# Designing a minibinder for a Vibrionaceae thioesterase

An exposed strand poses a mixed chemical problem: its backbone offers hydrogen bonds, while the side chains around it range from oily to charged. On this Vibrionaceae thioesterase, such a strand lies between a helix bearing nonpolar and acidic groups and a surface bearing histidines. All structures and binding effects described here are computed, not measured.

Target sequence: MDALQHINNTVYFRYFEDVRVVMLEELKVFDFVKSHNIGPVVASTRCDYRAPLVYPDTITTVSWVENIQEKRYTMKYEIHSHNQQRCVAEGEALIVYCDFNTGKSCPIPAETLEGLQAYVGGQ

Starting minibinder, 88 residues: QNFYPGIRIYDPDVGMGYTFAIPARAVRVNGKVELIWKILKIPPEGLSEKEKKKIVKKHKKKIEKVMKETAKIVDRIMKEQEEKKKNQ

Computed backbone of the complex, before any changes:
């Protein structure tokens, strides 16, 4: 019975994706994909599990950007439980920009690079 | 100095499985973290604007509490990152 109250660890990746999609919407990335067929692809993702989430709860997923390079950047994540008052999971994802016409990596568009700077941690 | 917090509120006591997507940017103003936010999405889909407003109004105090707690979490993370950068 109590095991059914714990949130499955695979759900943490969904929380990461939710935050990334909102950031991409604010940066107008999806408009750029539609017009130029160039956009971000998740090359790898990892999650460090610190504590279980117990239903019901309220969570905040915090994300920021690190290591912006010509063709890629890193997303960083923390998931915080309000009931537990602590970080319960940490994660990161390597994001690579791709030209979907060629299937190959390509430079991040200048407009997107400009917008990404606002999300860089520690500034 | 922006973070992009994603906030999920799930309240089983309402009898509905729904979440709020509250996109926000965190900025530091006079040494204090402020969230620049709006409520963008209210699942589930298919709700009228009137129904969405009722749900937000019903949960107003909880949303305000979550936003205050989120600002504290983000402030701590920003300070940790600032210290890490200075120590590099």
């Amino acid at each position: 019975m109590d095991a059914l109250q714990h949130i499955n660890n695979t759900v943490y990746f969904r929380y990461f994706e939710d935050v990334r999609v909102v950031m991409l919407e604010e940066l107008k990335v999806f408009d750029f994909v539609k017009s130029h067929n160039i956009g971000p692809v998740v090359a790898s993702t990892r999650c460090d599990y610190r504590a279980p989430l117990v239903y019901p709860d309220t969570i905040t997923t915090v994300s920021w950007v690190e290591n912006i390079q010509e063709k890629r950047y890193t997303m960083k994540y923390e998931i915080h439980s309000h009931n537990q008052q602590r970080c319960v999971a940490e994660g990161e994802a390597l994001i690579v920009y791709c030209d979907f016409n060629t299937g190959k990596s390509c430079p991040i568009p200048a407009e997107t690079l400009e917008g990404l700077q606002a999300y860089v941690g520690g500034q | 100095q922006n973070f992009y917090p994603g906030i999920r509120i799930y309240d089983p006591d309402v009898g509905m499985g729904y979440t709020f997507a509250i996109p926000a940017r965190a900025v530091r103003v006079n040494g204090k973290v402020e969230l620049i936010w709006k409520i963008l999405k209210i699942p589930p889909e298919g709700l009228s604007e009137k129904e969405k407003k009722k749900i937000v109004k019903k949960h107003k105090k909880k949303i305000e509490k979550v936003m205050k707690e989120t600002a504290k979490i983000v402030d701590r993370i920003m300070k940790e990152q600032e210290e890490k950068k200075k120590n590099q």

The binder's first strand pairs with target I59, T61 and S63, and its helix lies across target T60, V62 and H80. Each mutant is made from the running best, initially this design.

## The helix and the edges of the first strand

Q: Binder R76, on the helix, grazes target H80. What is the predicted effect of R76Y on binding?

A: Decline, and a large one. The mutant has no reliable pose, and so light an original contact does not explain the loss.

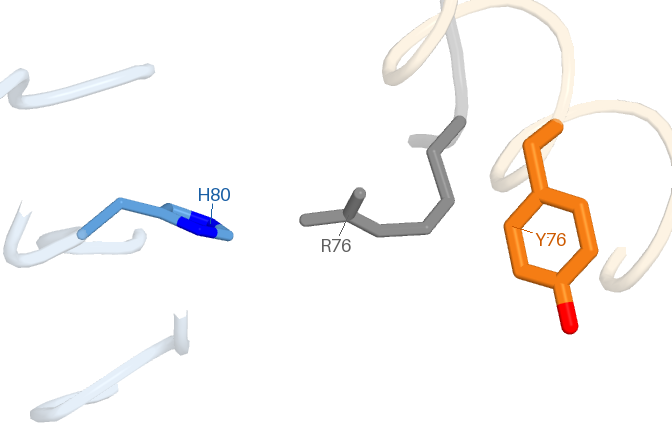
R76Y overlaid on the earlier pose near target H80, with the old side chain gray, the new one orange and target residues blue. Here and below, any dashes link polar atoms that lie close in one sampled model; a bond that most other predictions lack is treated as absent in the text.

Q: Binder T70, also on the helix, rests against target T60 and hydrogen-bonds to it. What is T70L likely to do to binding?

A: Likely diminish it greatly. No dependable pose emerges. Leucine's side chain cannot hydrogen-bond, so it may suit this polar spot poorly.

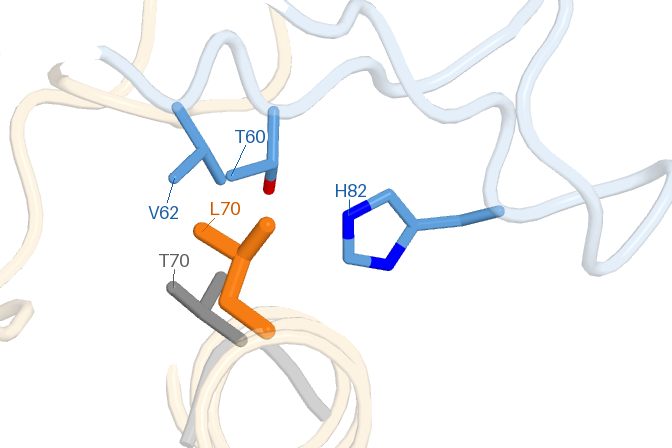
T70L overlaid on the earlier pose, with target T60, V62 and H82.

Q: Binder P12, in a loop, sits against target Y55 and P56. What would you expect P12F to do to binding strength?

A: Probably weaken it sharply. The binder's placement becomes uncertain. Proline restricts the backbone and may hold a loop shape that phenylalanine cannot.

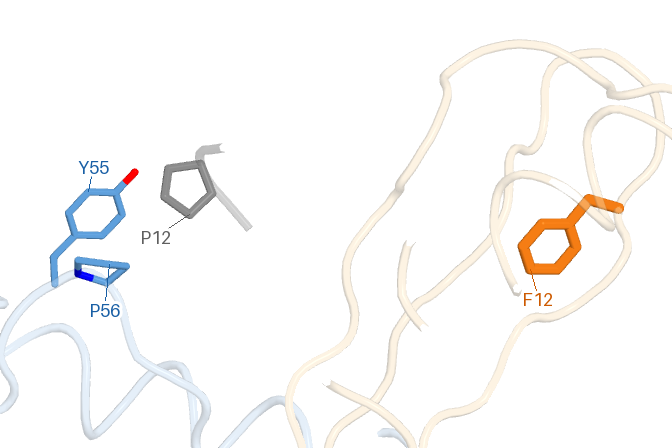
P12F overlaid on the earlier pose, with target Y55 and P56.

Q: How does binding shift, if at all, when P12W replaces that same proline beside target Y55 and P56?

A: Predicted binding shifts far downward, again without a trustworthy pose. This loop seems to need proline's rigidity, its compactness, or both.

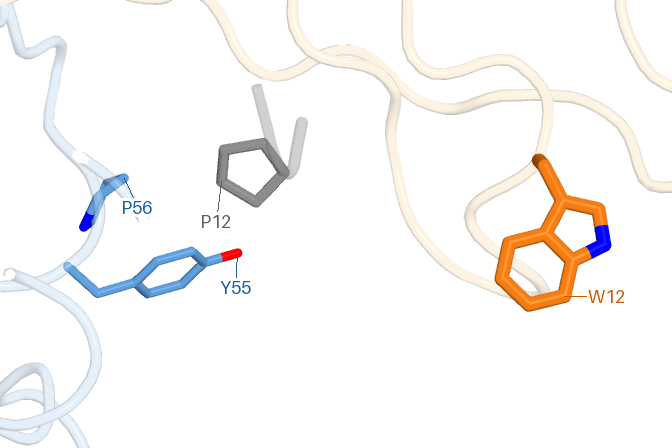
P12W overlaid on the earlier pose, with target Y55 and P56.

Q: Binder I77, on the helix, nestles against target V62, W64 and E78. Suppose I77Y is introduced: what happens to binding?

A: It probably weakens severely. The complex cannot be modelled with confidence; tyrosine may be too long and polar for the space isoleucine fills.

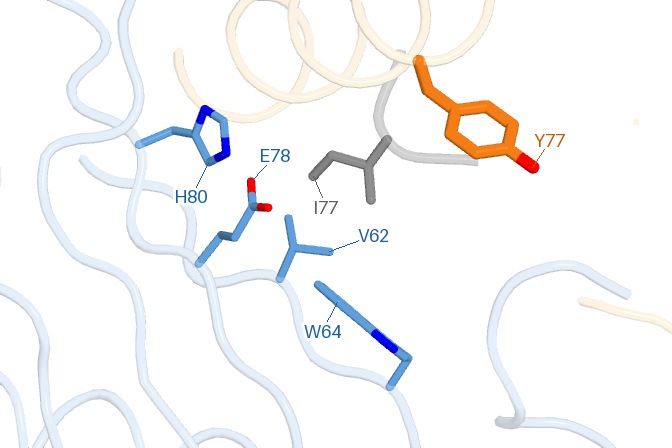
I77Y overlaid on the earlier pose, with target V62, W64, E78 and H80.

Q: Binder Q1 begins the first strand and brushes target A118 and Q123, while binder P12 meets target Y55 and P56. Does Q1L with P12W reduce affinity?

A: Yes, predicted affinity falls steeply, with no reliable pose. P12W does this alone, so Q1L offers no evident rescue, and its own effect is unknown.

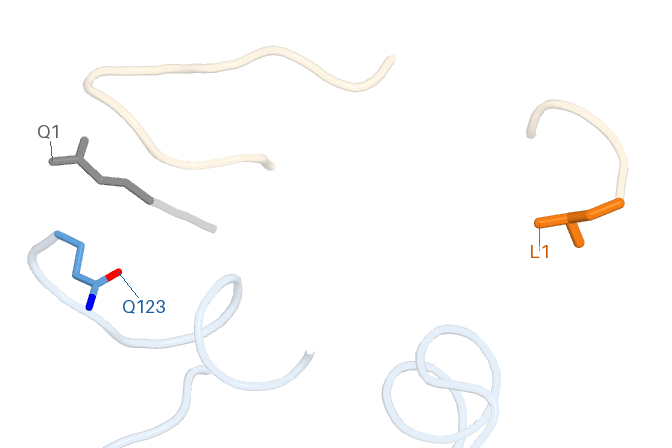
Q1L overlaid on the earlier pose, with target Q123.

Q: Binder I9, on the first strand, just reaches target T58. What verdict describes the predicted consequence of I9R for binding?

A: Decline. The pose is uncertain, and that faint contact explains little. A charge here might unsettle the binder's own packing.

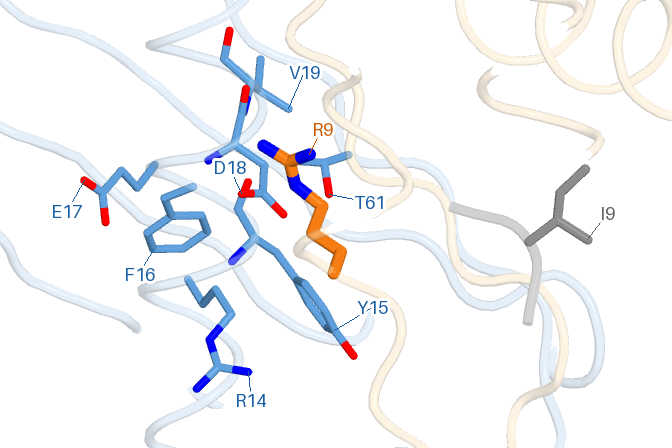
I9R overlaid on the earlier pose, with target residues including Y15, D18 and T61.

Q: Binder I73, on the helix, leans on target H80. What is I73K likely to do to binding?

A: Likely diminish it greatly. No convincing pose results. Lysine probably brings a charge into a sheltered spot better served by a nonpolar group.

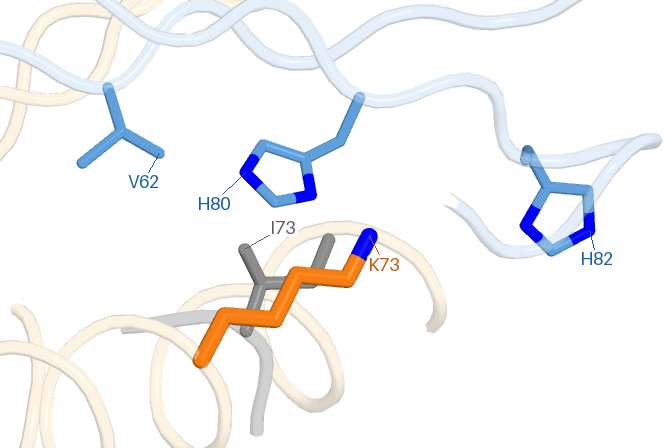
I73K with target V62, H80 and H82.

Q: On the helix, binder E69 lies against target H82, and binder R76 skims target H80. What would you expect from E69R with R76Q?

A: Probably much weaker binding. No pose is dependable. The charge reversal may be costly, but its effect cannot be separated from that of R76Q.

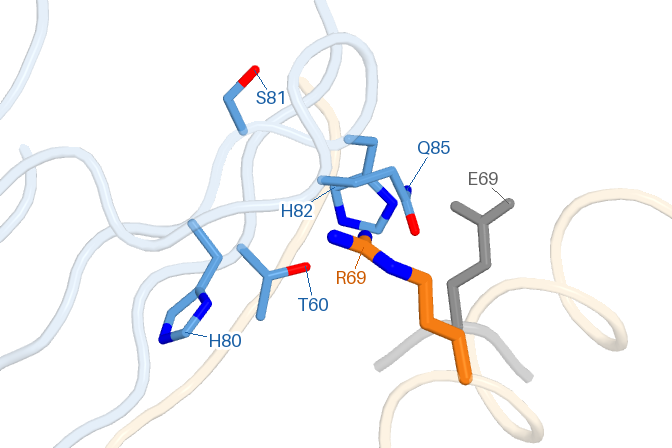
E69R overlaid on the earlier pose, with target residues including H80, H82 and Q85.

## The sheet and its neighbours

Q: Binder R25, on the second strand, lightly contacts target E26 and Y119. How does binding shift with R25Y?

A: Predicted binding hardly shifts. Binder Y25 finds no lasting partner, and binder Q81 leaves target W64, suggesting that these contacts matter little. The starting design remains the running best.

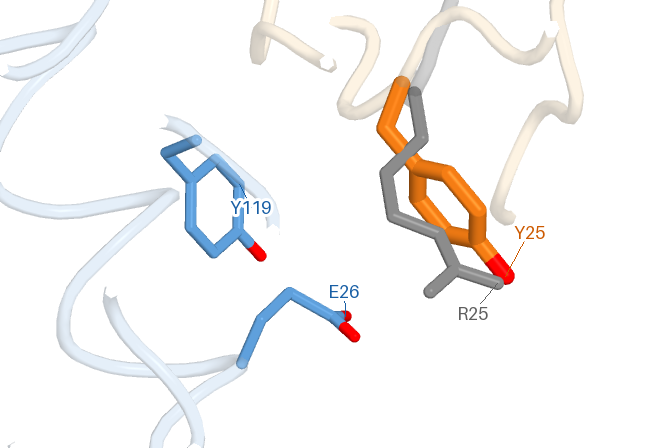
R25Y with target E26 and Y119.

Q: Binder P5, within the first strand, grazes target T60, T61 and V62. Suppose P5L is introduced: what happens to binding?

A: It likely improves greatly, and this mutant becomes the running best. Leucine settles against target V62. Binder Q1, N2 and A21 gain contacts with target V120, Y119 and V22, respectively. Binder R8 loses its salt bridge to target D18, and binder P23 and V74 leave target V22 and V62. Proline lacks a backbone NH and tends to distort strands, so leucine plausibly regularizes this one while covering nonpolar surface.

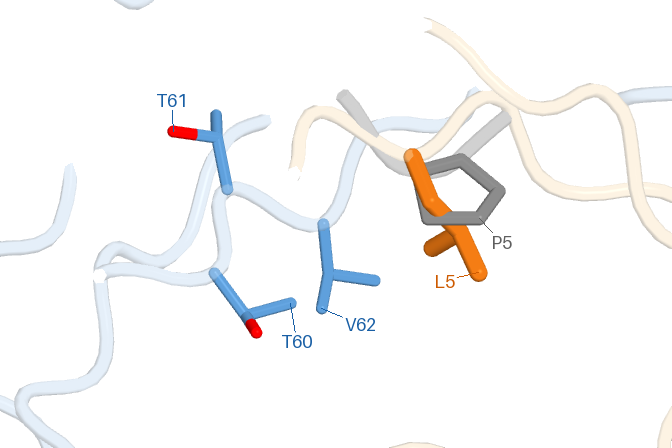
P5L with target T60, T61 and V62.

Q: Binder K62, on the helix, now touches and hydrogen-bonds to target T58. Does K62F reduce affinity?

A: No, predicted affinity seems steady, and the mutation is not kept. The ring contacts target T58 and H82 without the hydrogen bond, while binder V66 and E69 lose their packing against that histidine. Among other shifts, binder K41 forms a salt bridge with target E25. Gains and losses may cancel.

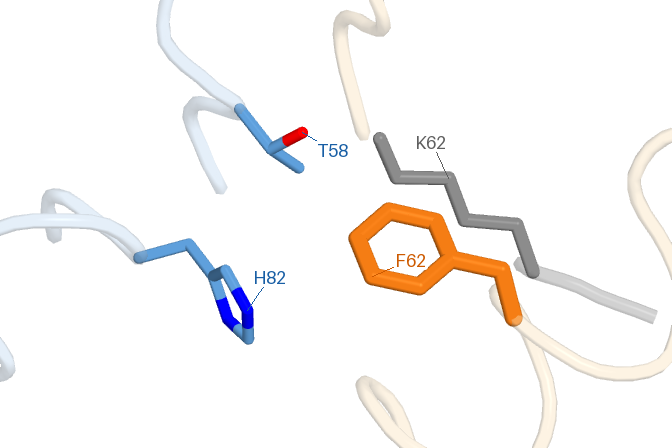
K62F with target T58 and H82.

Q: Binder Y4 contacts target V19, V22, M23, E26 and Y119, and its backbone hydrogen-bonds to target S63. What is predicted for binding with Y4M?

A: Improvement, so Y4M joins P5L in the running best. Methionine keeps the backbone bonds and the contacts with target V19, V22 and M23. Binder Q1 gains a hydrogen bond to the backbone of target Y119, and binder L40 meets target E26. A slimmer, flexible side chain may fit beside the target helix more easily than a ring.

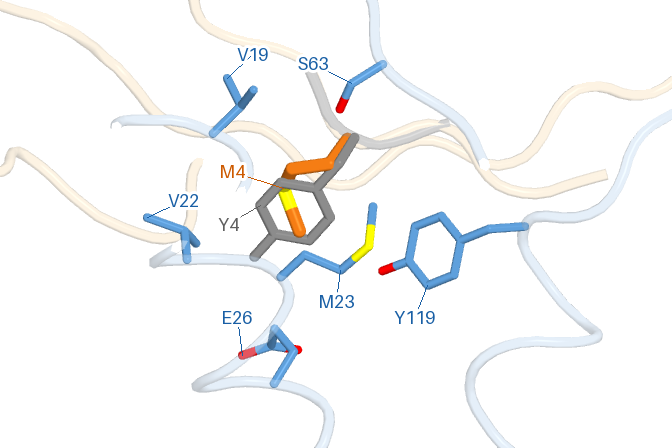
Y4M with target V19, V22, M23, E26, S63 and Y119.

Q: Binder M4 covers target V19, V22 and M23, and binder L40, on the fourth strand, touches target E26. What is M4A with L40P likely to do to binding?

A: Likely little, and neither is kept. Alanine retains target M23 and the backbone bonds, while proline makes no steady contact. Binder T19 and P23 reach target D18 and V22, and binder K38 forms a salt bridge with target E26, perhaps compensating for the lost packing.

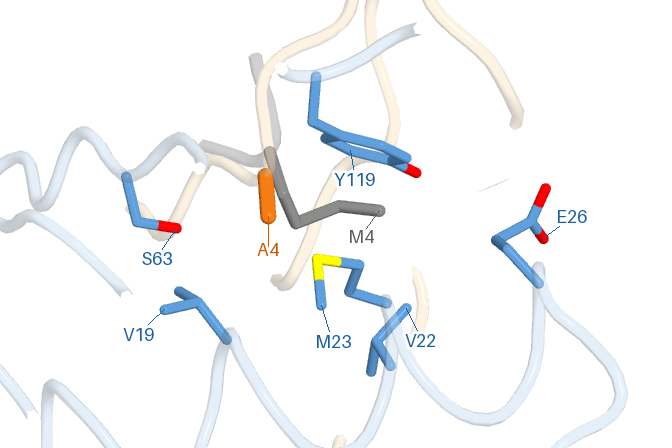
M4A with target V19, V22, M23, E26, S63 and Y119.

Q: Binder G17, on the second strand, has no persistent target contact. What would you expect G17S to do to binding strength?

A: Probably nothing, and glycine stays. Serine also finds no target partner, which presumably explains the indifference.

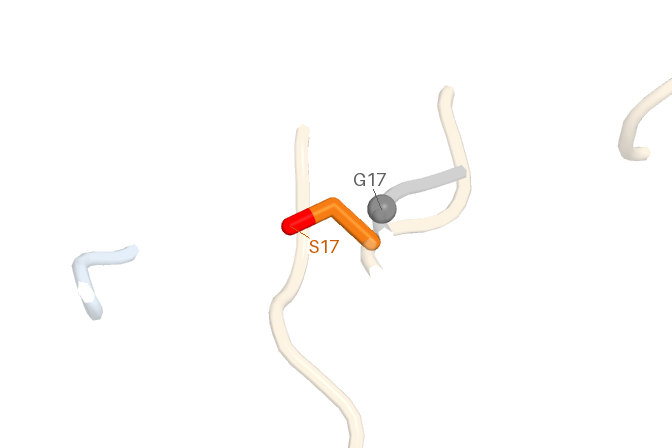
G17S, with no target residue close enough to draw.

## The two flanks of the paired strand

Q: Binder M4 rests on target V19, V22 and M23, and binder E69 now hydrogen-bonds to target H82. How does binding shift with M4Y plus E69H?

A: Predicted binding shifts downward, so the running best stands. Tyrosine hydrogen-bonds to target E26, but binder Q1 loses its bond to target Y119. Binder H69 touches target H82 without a hydrogen bond. Undoing Y4M could account for the decline, leaving the share of E69H unclear.

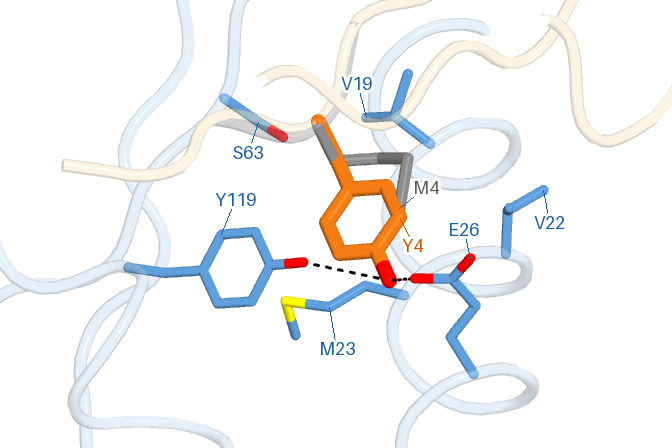
M4Y with target V19, V22, M23, E26, S63 and Y119.

Q: Binder A21, on the second strand, sits against target V22. Suppose A21G is introduced: what happens to binding?

A: Probably little changes, and alanine stays. Glycine scarcely reaches target V22, while binder M4 picks up target Y119. The methyl group seems dispensable.

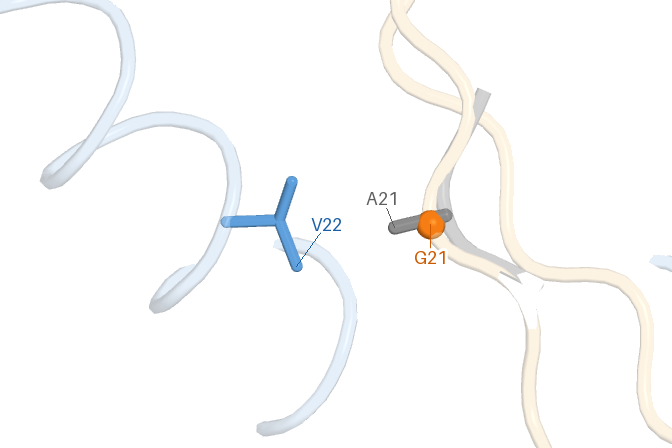
A21G with target V22.

Q: Binder P43, on the fourth strand, has no stable target contact, and binder T70 now only brushes target T60 and V62. Does P43L with T70N reduce affinity?

A: No, predicted affinity increases, and both are kept. Leucine reaches target D18, while asparagine rests on target T60 and hydrogen-bonds to it and to target H82. Binder E69 gains a hydrogen bond to target Q85 and binder R8 meets target I59, though binder K62 loses its packing against target T58. An amide can both donate and accept hydrogen bonds, which may suit position 70 where leucine does not, but neither mutation can be credited alone.

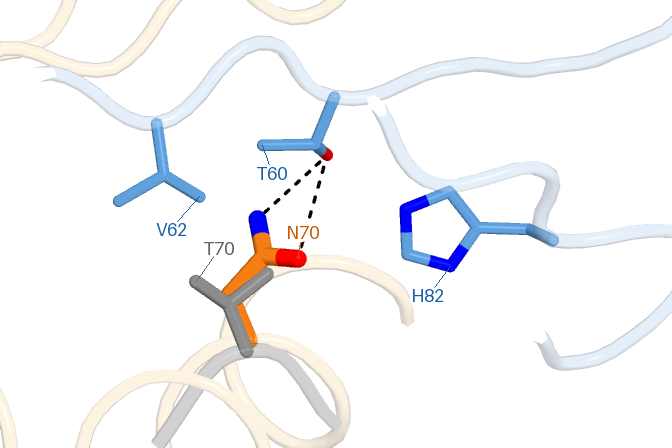
T70N with target T60, V62 and H82.

## What this target wants

The overall best design carries Y4M, P5L, P43L and T70N, and is predicted to bind far better than the start.

Its sequence: QNFMLGIRIYDPDVGMGYTFAIPARAVRVNGKVELIWKILKILPEGLSEKEKKKIVKKHKKKIEKVMKENAKIVDRIMKEQEEKKKNQ

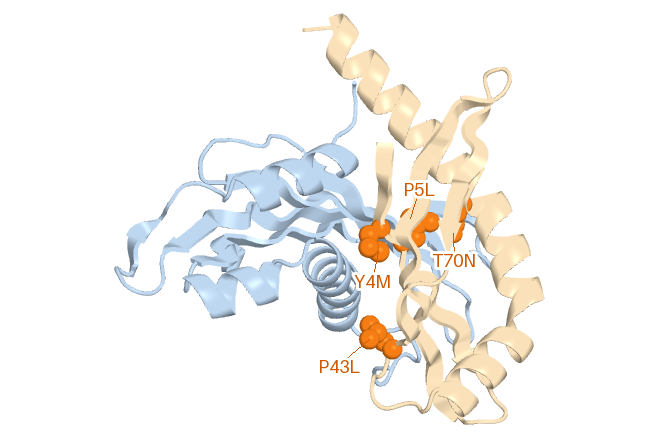
The whole final complex, with the target pale blue, the binder pale orange and side chains that differ from the start as orange spheres.

The predictions favor a binder strand whose backbone at positions 4, 6 and 8 pairs with target S63, T61 and I59. Nonpolar side chains flank that pairing: binder F3 and L5 cover target V62, and binder M4 faces target V19, V22 and M23. Leucine is strongly preferred to proline at position 5. Methionine is preferred to tyrosine at 4, although alanine is tolerated alongside L40P.

On the binder helix, the predictions favor isoleucines at 73 and 77, against target H80, V62 and W64, and hydrogen-bonding groups at 69 and 70, near target H82 and T60. Binder N70 is supported as a pair with L43.

They disfavor tyrosine at binder position 76 or 77, leucine at 70, lysine at 73, arginine at 9, and E69R combined with R76Q. They also disfavor large aromatics in place of binder P12: proline appears to suit that loop even though it hinders the paired strand.